# A nanobody against a Diabrotica glycolipid transfer protein domain-containing protein

Target sequence: MSENISDSSDSTVFTVLCVYQNSSDKIKTKEFLEACSDAVSIIERFGKAFAPVVLDMQGNIQKLKREHEKDVTSNMYVEDMILREGSEVGLATEALMWLKRGLHFLSTFFTLILEDSQSEKPSSDLGPLLKKAYTATLKSHHGWLGVQLFNILSRFMPNRKHLMFTLALDKDNHEQIVIRDMKVYTQHFSATIQRLNEFYYSNGLEIRTNT

Starting nanobody, numbered sequentially along the chain: DVQLVESGGGLVQAGGSLRLSCAASGFTFSKYNMYWGRQAPGKGREWVSGITAGTDIGAYASSVKGRFTISRDNAKNTLYLQMNNLKPEDTALYYCVKDREAVDLGPPDPDEYFYWGQGTQVTVSS

A model of the two together, with the target as the first chain:
């Protein structure tokens, strides 16, 4: 399904960033990591208070890039790269596990924004939606500092108007275009995360943190 | 070898102040989240404060928020806890704690994934 690619006046962060699309049975490592770096740049637009999240995700991306570069031919696909690292806890396997959890959080947050945009009275304060996404995806995997840091970050979440402004590449009154593009972006992103989650589960790689 | 050496504890009157220090060695200090934990008599260990690597964002338990300030000096490999308006219920053995993983929001089991110092005693008299 082709997307509408807007001209410069209707561009959003979602139309200028690399979005990984399924083109084969396996996930192409280079293209996937480029898309992950672009997802981190979206989180940077949430504000400086989110720098710890950005640094964490960038660190995991760098670990994966280093593993990829060890043999770019053998590691062309993410699944092959992870399986080659082996069954013991490997640096790349752990890095991708945490990276996909962070991406799942972002995808869930965008899904909640998309659902809220269809309500009779869309929320101006996005903090509750961010907290709901966190609780559904990351909270069970975090220790005390992670939980406390999230509580701090949620207070600095830009409101709906400011978030839509920055996601529209600093343009006012472009919320409908942002929502249109966010929907397409989130659909592709969620599909990739689902593939990674199934890959981890099917290969016994997923570490369960709580019951 | 990871070493965490706490100092600056002592006896202080209620309403007073103390500054705890933790000298760290055996790892690249600036790359790790760091914490203060405490254990009051007859109670389990609890988190008091934590500070992120790289961004130096401080977090606090609700019981100490607004009274305590965590900071770090990466050039000196030293973690600090400034404790103001101390109360008798702050009486505890205070521990410097290193996160096991660099810049990671890691698993929720603190005892298996953290290095704890020997502690410094803080006693607040009424």
């Amino acid at each position: 399904m082709s997307e509408n690619i807007s001209d410069s006046s209707d561009s959003t962060v979602f139309t200028v960033l690399c979005v990984y699309q399924n083109s084969s049975d396996k996930i192409k490592t280079k293209e996937f990591l480029e898309a992950c770096s672009d997802a981190v740049s979206i989180i940077e637009r949430f504000g400086k208070a989110f720098a710890p999240v950005v640094l964490d995700m960038q660190g995991n991306i760098q670990k994966l890039k280093r593993e990829h570069e060890k043999d770019v031919t053998s590691n062309m696909y993410v699944e092959d790269m992870i399986l080659r690292e082996g069954s013991e806890v490997g640096l790349a396997t752990e890095a991708l596990m945490w990276l996909k959890r962070g991406l799942h959080f972002l995808s869930t947050f965008f899904t909640l924004i998309l659902e809220d945009s269809q309500s009779e009275k869309p929320s101006s304060d996005l903090g509750p939606l961010l907290k709901k996404a966190y609780t559904a995806t990351l909270k069970s995997h975090h220790g005390w500092l992670g939980v406390q840091l999230f509580n701090i970050l949620s207070r600095f979440m830009p409101n709906r108007k400011h978030l839509m402004f920055t996601l529209a590449l600093d343009k006012d009154n472009h919320e409908q275009i942002v929502i249109r593009d966010m929907k397409v972006y989130t659909q592709h992103f969620s599909a990739t995360i689902q593939r990674l989650n199934e890959f981890y589960y099917s290969n016994g790689l997923e570490i369960r943190t709580n019951t | 070898d990871v070493q965490l050496v706490e100092s600056g504890g002592g006896l202080v009157q209620a309403g007073g102040s103390l500054r705890l220090s933790c000298a760290a060695s055996g790892f690249t200090f600036s790359k790790y989240n760091m914490y203060w934990g405490r254990q009051a008599p007859g109670k389990g260990r609890e988190w008091v404060s934590g500070i992120t690597a790289g961004t130096d964002i401080g977090a606090y338990a609700s019981s100490v928020k607004g009274r305590f300030t965590i900071s770090r000096d990466n050039a000196k490999n030293t973690l600090y806890l400034q404790m103001n308006n101390l109360k008798p219920e702050d009486t505890a053995l205070y521990y410097c704690v290193k996160d096991r993983e660099a810049v990671d929001l890691g698993p929720p089991d603190p005892d298996e994934y953290f290095y704890w110092g020997q502690g410094t005693q803080v006693t607040v008299s009424s």

All structures and binding effects here are computed predictions, not laboratory measurements.

## CDR2 and the middle of CDR3

Our calculations indicate that I57L+G106A disfavors complex formation. In the starting design, Ile57 of CDR2 rests against the target's Pro52 and Leu149, while Gly106 of CDR3 skims its Trp98 and His141 to Gly143. The variant cannot be placed reliably, and either replacement could be responsible.

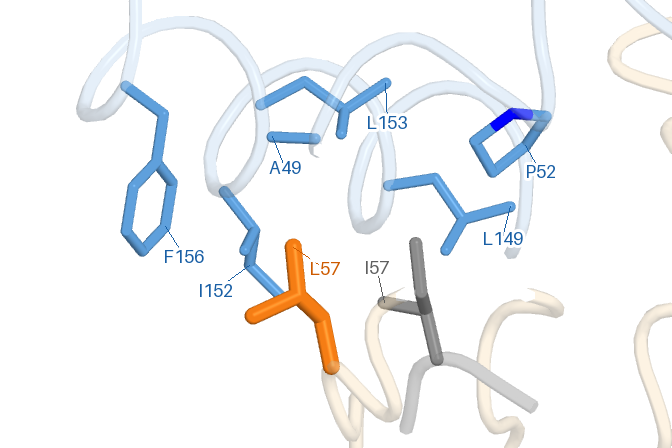
I57L near the target's Pro52, Leu149 and Ile152, with the old side chain gray, the new one orange and target residues blue. Only one of the repeated predictions is pictured each time, with dashes for its possible hydrogen bonds; some don't hold up in repeat predictions, and the text doesn't count them.

Variant G54A shows a predicted loss in affinity against the starting design. Gly54 in CDR2 has no stable contact to lose, and the alanine version has no dependable pose, so contacts leave this unexplained.

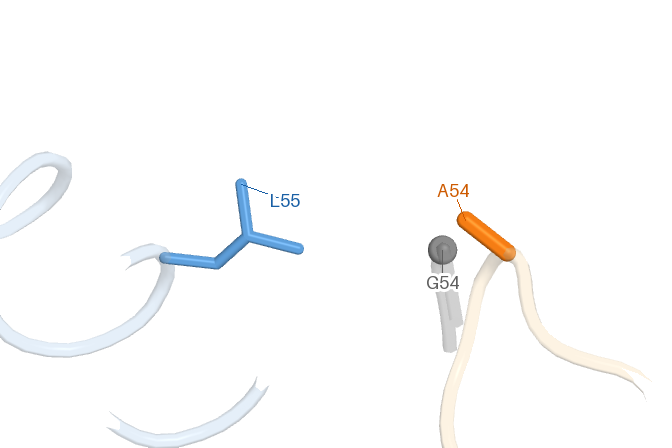
G54A overlaid on the earlier pose, beside the target's Leu55.

With I57A+G58L+L105H in place, the binder is expected to bind far worse, and its placement is uncertain. The variant shortens Ile57, adds bulk where Gly58 grazes the target's Ile152, and puts a polar ring where Leu105 meets the target's His142. Any of these could disturb the fit.

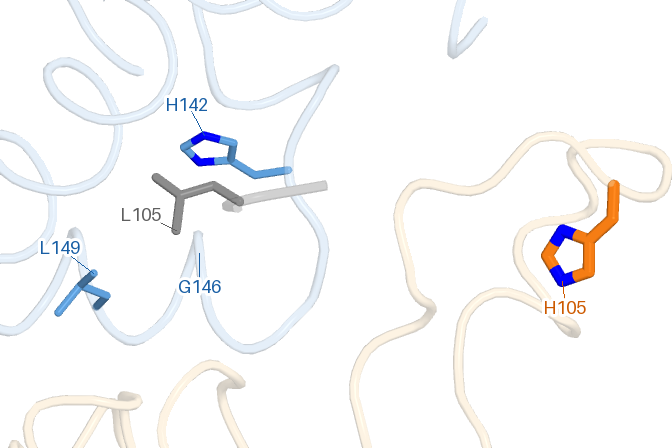
L105H overlaid on the earlier pose, near the target's His142, Gly146 and Leu149.

The calculations favor V103Y, which becomes the running best. Val103 in CDR3 lies against the target's Leu55, whereas the tyrosine only brushes its Asp56. Such light contact does not account for the gain.

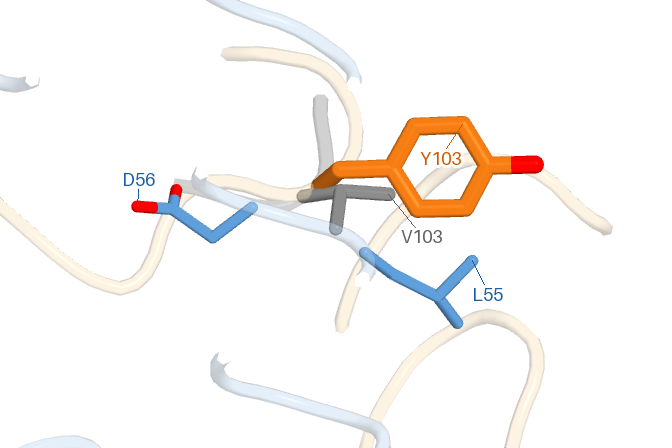
V103Y beside the target's Leu55 and Asp56.

Adding G54F brings a predicted drop in affinity. A large aromatic ring replaces a glycine with no steady target contact, and no trustworthy pose emerges to show why it fares poorly.

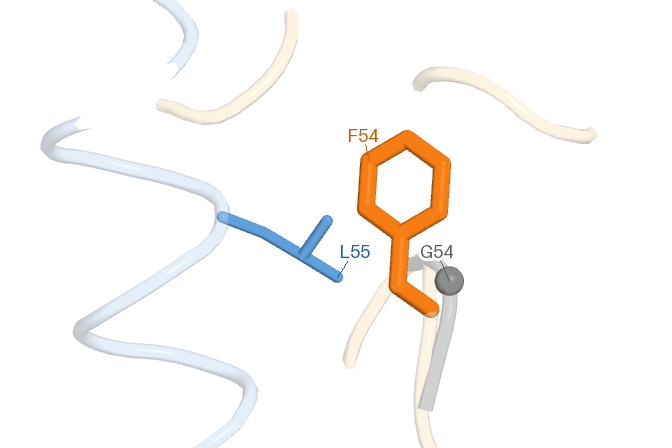
G54F overlaid on the earlier pose, beside the target's Leu55.

With Y35F+L105I, the binder is modelled to bind worse and has no clear placement. In the running best, Tyr35 touches the target's Trp144 and Leu145, and Leu105 now nestles against its Pro52, Asp56 and Leu149. Isoleucine branches closer to the backbone and may fit that site less well, though this pair cannot establish it.

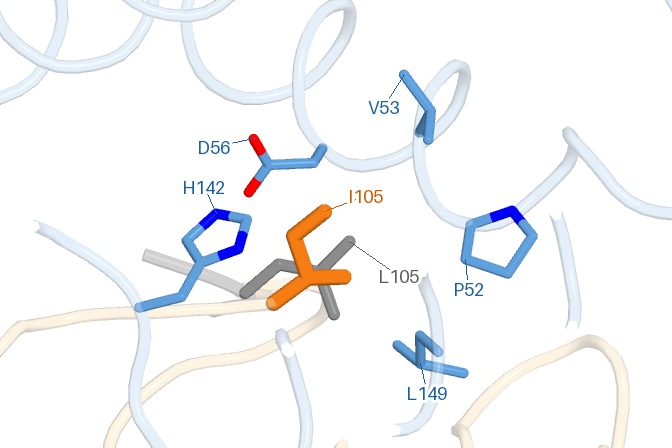
L105I among the target's Pro52, Val53, Asp56, His142 and Leu149.

## Around the loops and the target's tail

Our calculations indicate that A59S+Y113H strongly disfavors the complex. Ala59 in CDR2 sits against the target's Gln148. Tyr113 in CDR3 leans on the target's terminal Asn210 and Thr211, hydrogen bonding to the Asn210 backbone. Serine is more polar and histidine has less reach, but without a reliable pose the cause stays open.

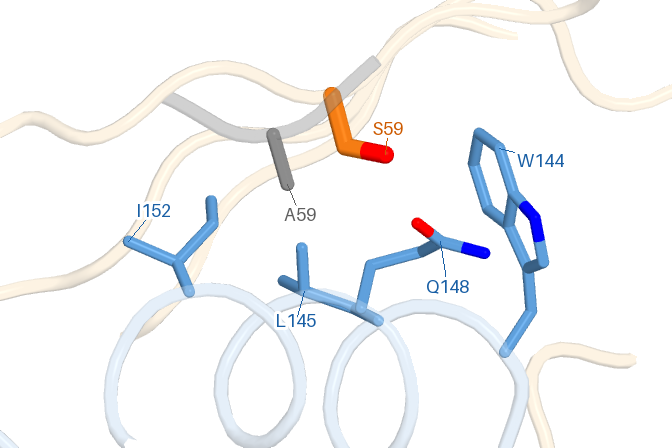
A59S near the target's Trp144, Leu145, Gln148 and Ile152.

Variant G54A+D99N+D104E gives a large predicted gain in affinity and becomes the running best. Ala54 now meets the target's Ala51 and Pro52, a nonpolar patch suited to a methyl group. Position 99 still has no stable contact, and the acid at 104 trades one like-charged target neighbor, Asp56, for another, Glu94.

Elsewhere, Ile57 moves from the target's Pro52 to its Ile152, Leu105 picks up its Val53, and Asp109 hydrogen bonds to its Trp144 backbone. Thr52 and Thr55 lose touch with the target's Leu149 and Ala51, respectively. Since G54A alone fared worse in the starting design, the credit belongs to the combination.

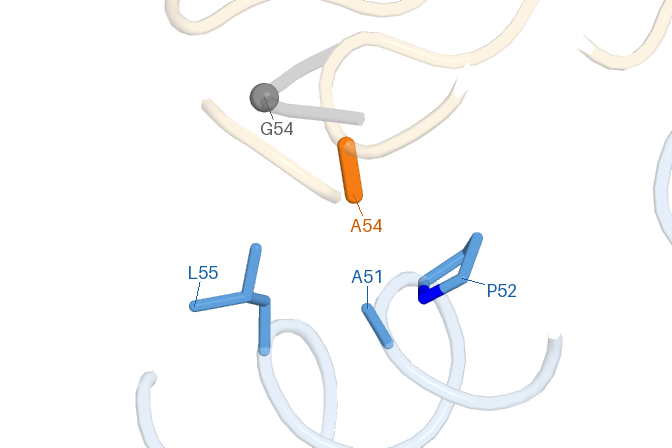
G54A beside the target's Ala51, Pro52 and Leu55.

With Y35F+G58P, the binder is expected to bind about as well, so the running best stays. Tyr35 now touches just the target's Leu145, and phenylalanine adds Trp144. Pro58 grazes the target's Ile152 as glycine did. Ile57 returns from there to the target's Pro52, while Ala54 loses its contacts, so gains and losses may cancel.

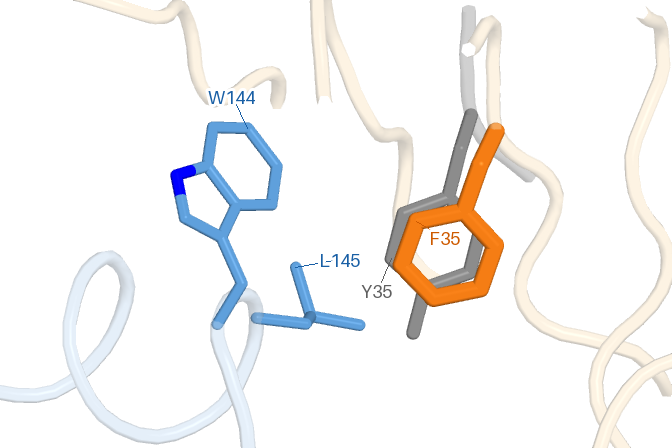
Y35F beside the target's Trp144 and Leu145.

## CDR3 positions 103 to 107

The calculations weigh heavily against L105V+G106Q. Leu105 lies against the target's Pro52, Val53, Asp56 and Leu149, but the shorter valine keeps only the backbone hydrogen bond to Asp56. Gln106 turns glycine's faint contacts into firmer ones with the target's Trp98 and His142, including a hydrogen bond to His142. However, Pro107 and Asp109 lose their hydrogen bonds to the backbone of the target's Gly143 and Trp144. The new contacts apparently cannot make up for these losses.

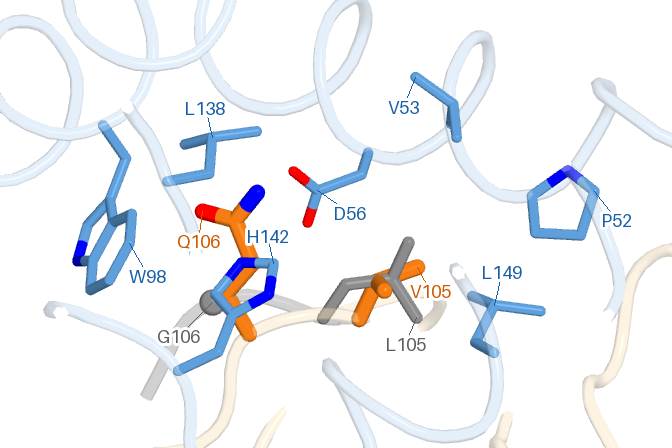
L105V+G106Q with the target's Pro52, Val53, Asp56, Trp98, His142 and Leu149.

Variant Y103L+L105E shows a large predicted loss in affinity and no dependable pose. It removes the Tyr103 ring, which by now rests on the target's Leu55. It also puts a negative charge into a largely nonpolar site beside the target's Asp56, a plausible mismatch.

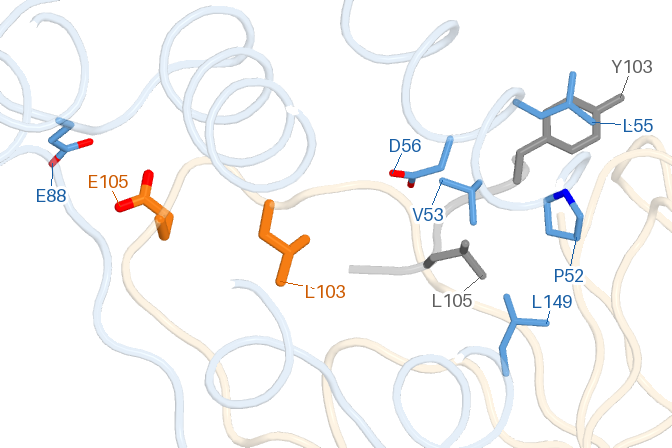
Y103L+L105E overlaid on the earlier pose, near the target's Pro52, Val53, Leu55 and Asp56.

With L105R+P107Y, the binder is expected to bind far worse, again with uncertain placement. Arginine might pair with the target's Asp56, but it is a long, charged substitute for leucine. Removing Pro107 may also loosen the backbone that hydrogen bonds to the target's Gly143.

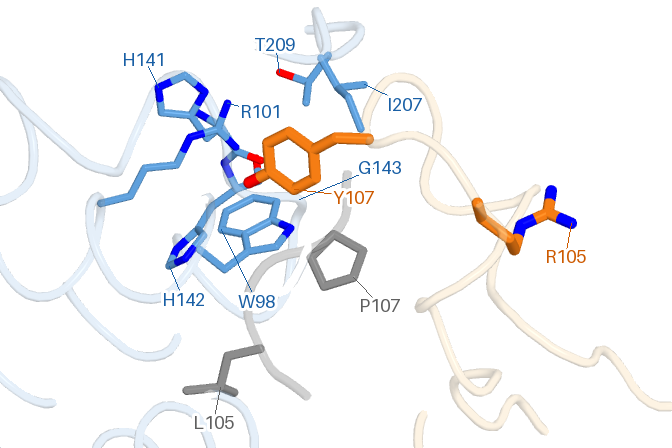
L105R+P107Y overlaid on the earlier pose, near the target's Trp98, His141, His142 and Gly143.

Our calculations indicate that Y103F strongly disfavors the complex, leaving no reliable pose. Only a hydroxyl is removed, so a ring against the target's Leu55 appears insufficient. The contacts do not reveal what that hydroxyl contributes.

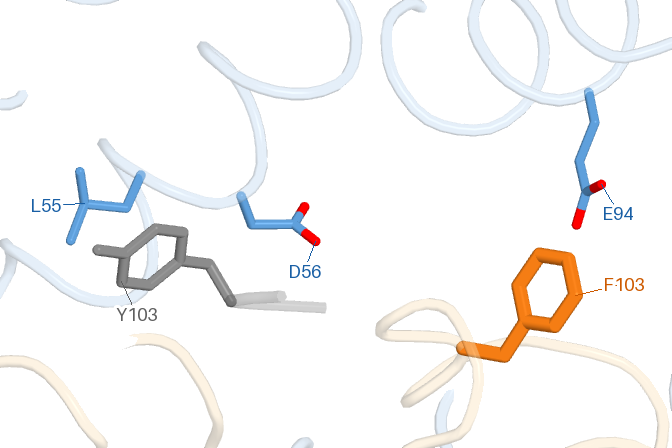
Y103F overlaid on the earlier pose, near the target's Leu55, Asp56 and Glu94.

G106V causes a steep predicted fall in affinity, and the variant cannot be placed with confidence. Gly106 skims the target's Asp56, Trp98 and His141 to Gly143. Together with the alanine and glutamine variants, this suggests that the loop needs glycine's small size or backbone freedom.

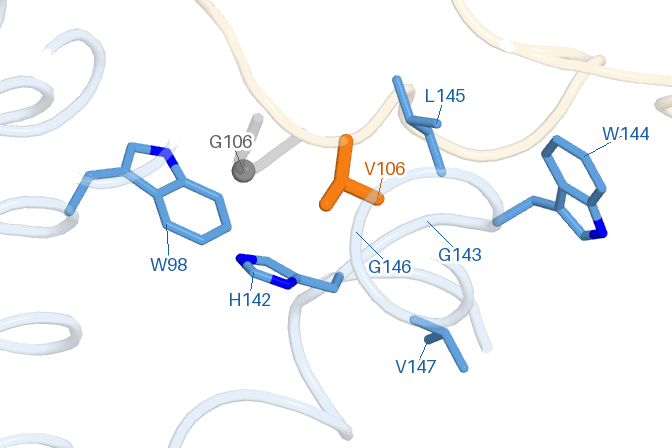
G106V overlaid on the earlier pose, near the target's Trp98 and His142 to Val147.

## The target's Trp144 and Leu145, and the flanks of CDR3

With Y35R+G50A, modelled binding is about the same, and neither replacement is kept. Arg35 retains tyrosine's contact with the target's Leu145, perhaps through the nonpolar stretch of its side chain. Ala50 settles against that same leucine, where glycine only grazed it and Trp144.

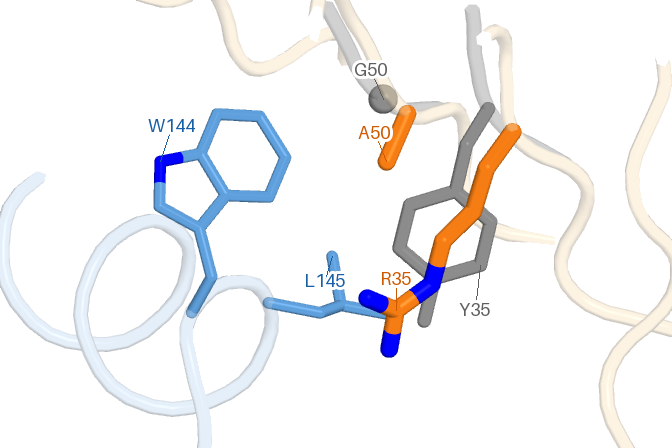
Y35R+G50A beside the target's Trp144 and Leu145.

The calculations disfavor N33V+G50L+T52D. Position 33 moves from the target's Leu145 to Leu149, and position 52 from its Pro52 to Leu149 and Ile152. Leu50 presses against the target's Trp144, Leu145, Gln148 and Leu149.

The whole pose shifts. Trp47 reaches the target's Leu145, Thr55 leaves its Pro52 for Phe156, Tyr113 hydrogen bonds to its Glu94, and Ala54 loses its contacts. The extra bulk may displace CDR2, and aspartate is an awkward partner for nonpolar residues.

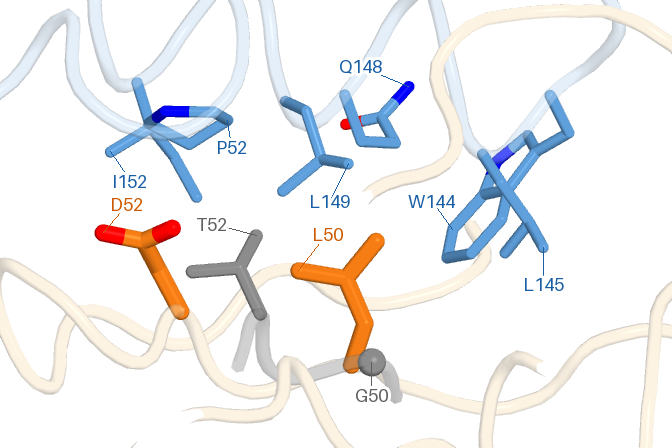
G50L+T52D near the target's Pro52, Trp144, Leu145, Gln148, Leu149 and Ile152.

Variant A102P+P110S gives a predicted gain in affinity and becomes the running best. Position 102 has no stable target contact before or after, and Ser110 merely brushes the target's Thr211, where proline had no steady contact. Relocating a proline may help shape CDR3, but the contacts explain little.

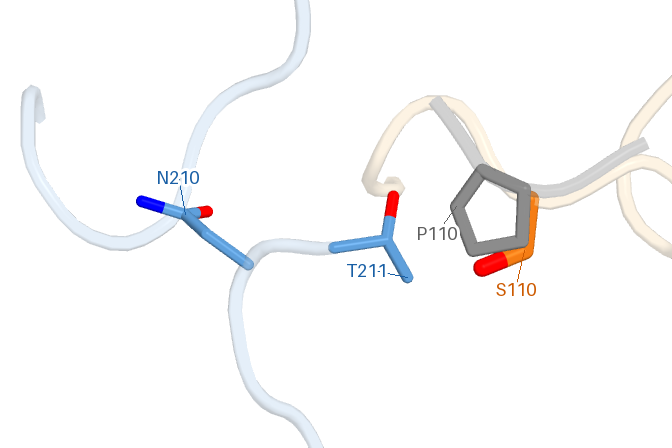
P110S near the target's Asn210 and Thr211.

With Y35F alone, the binder is expected to bind about the same, and tyrosine stays. Phenylalanine keeps the contact with the target's Leu145 and adds Trp144. The hydroxyl seems dispensable here, which hints that L105I caused the loss with Y35F+L105I, although that was a different background.

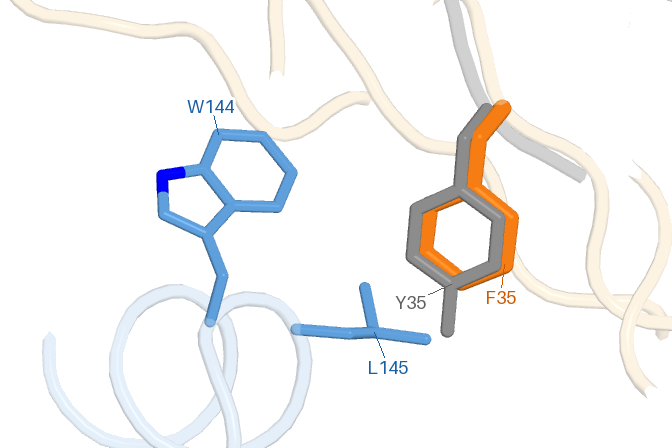
Y35F next to the target's Trp144 and Leu145.

## What this target wants from a binder

The overall best carries G54A+D99N+A102P+V103Y+D104E+P110S. It has a confidently modelled interface and is predicted to bind far better than the starting design.

Final sequence: DVQLVESGGGLVQAGGSLRLSCAASGFTFSKYNMYWGRQAPGKGREWVSGITAATDIGAYASSVKGRFTISRDNAKNTLYLQMNNLKPEDTALYYCVKNREPYELGPPDSDEYFYWGQGTQVTVSS

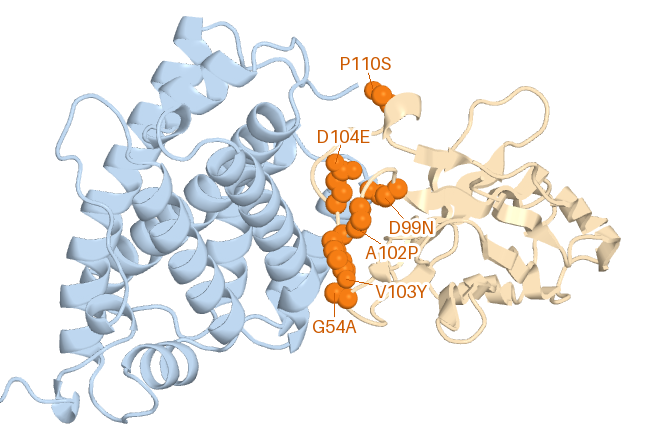
The final complex, with the target pale blue, the binder pale orange and side chains that differ from the start as orange spheres.

The predictions favor a precisely shaped CDR3. Tyr103, hydroxyl included, lies against the target's Leu55, and Leu105 fits among its Pro52, Val53, Asp56 and Leu149. Gly106 stays small, while Leu105, Pro107 and Asp109 hydrogen bond to the target's Asp56, Gly143 and Trp144, respectively. Arg100 forms a salt bridge with the target's Glu94, and Pro102 and Ser110 are favored as a pair.

In CDR2, the favored design uses modest, uncharged side chains. Thr52, Ala54 and Thr55 gather around the target's Pro52, with Ala54 favored only in a variant that also brought Asn99 and Glu104. Ile57 meets the target's Ala49 and Ile152, and Ala59 its Trp144 and Gln148. Asn33, Tyr35 and framework Trp47 cover the target's Trp144 and Leu145, and position 35 tolerates other large side chains.

The predictions argue against replacing Tyr103 or Gly106, and against phenylalanine at 54. Every variant that alters Leu105 also fares worse, though always alongside other replacements. Like charges remain between Glu104 and the target's Glu94, and between Lys65 and its Arg155, and whether relieving them would help is untested. Throughout, extra contacts alone are a poor guide to a better prediction.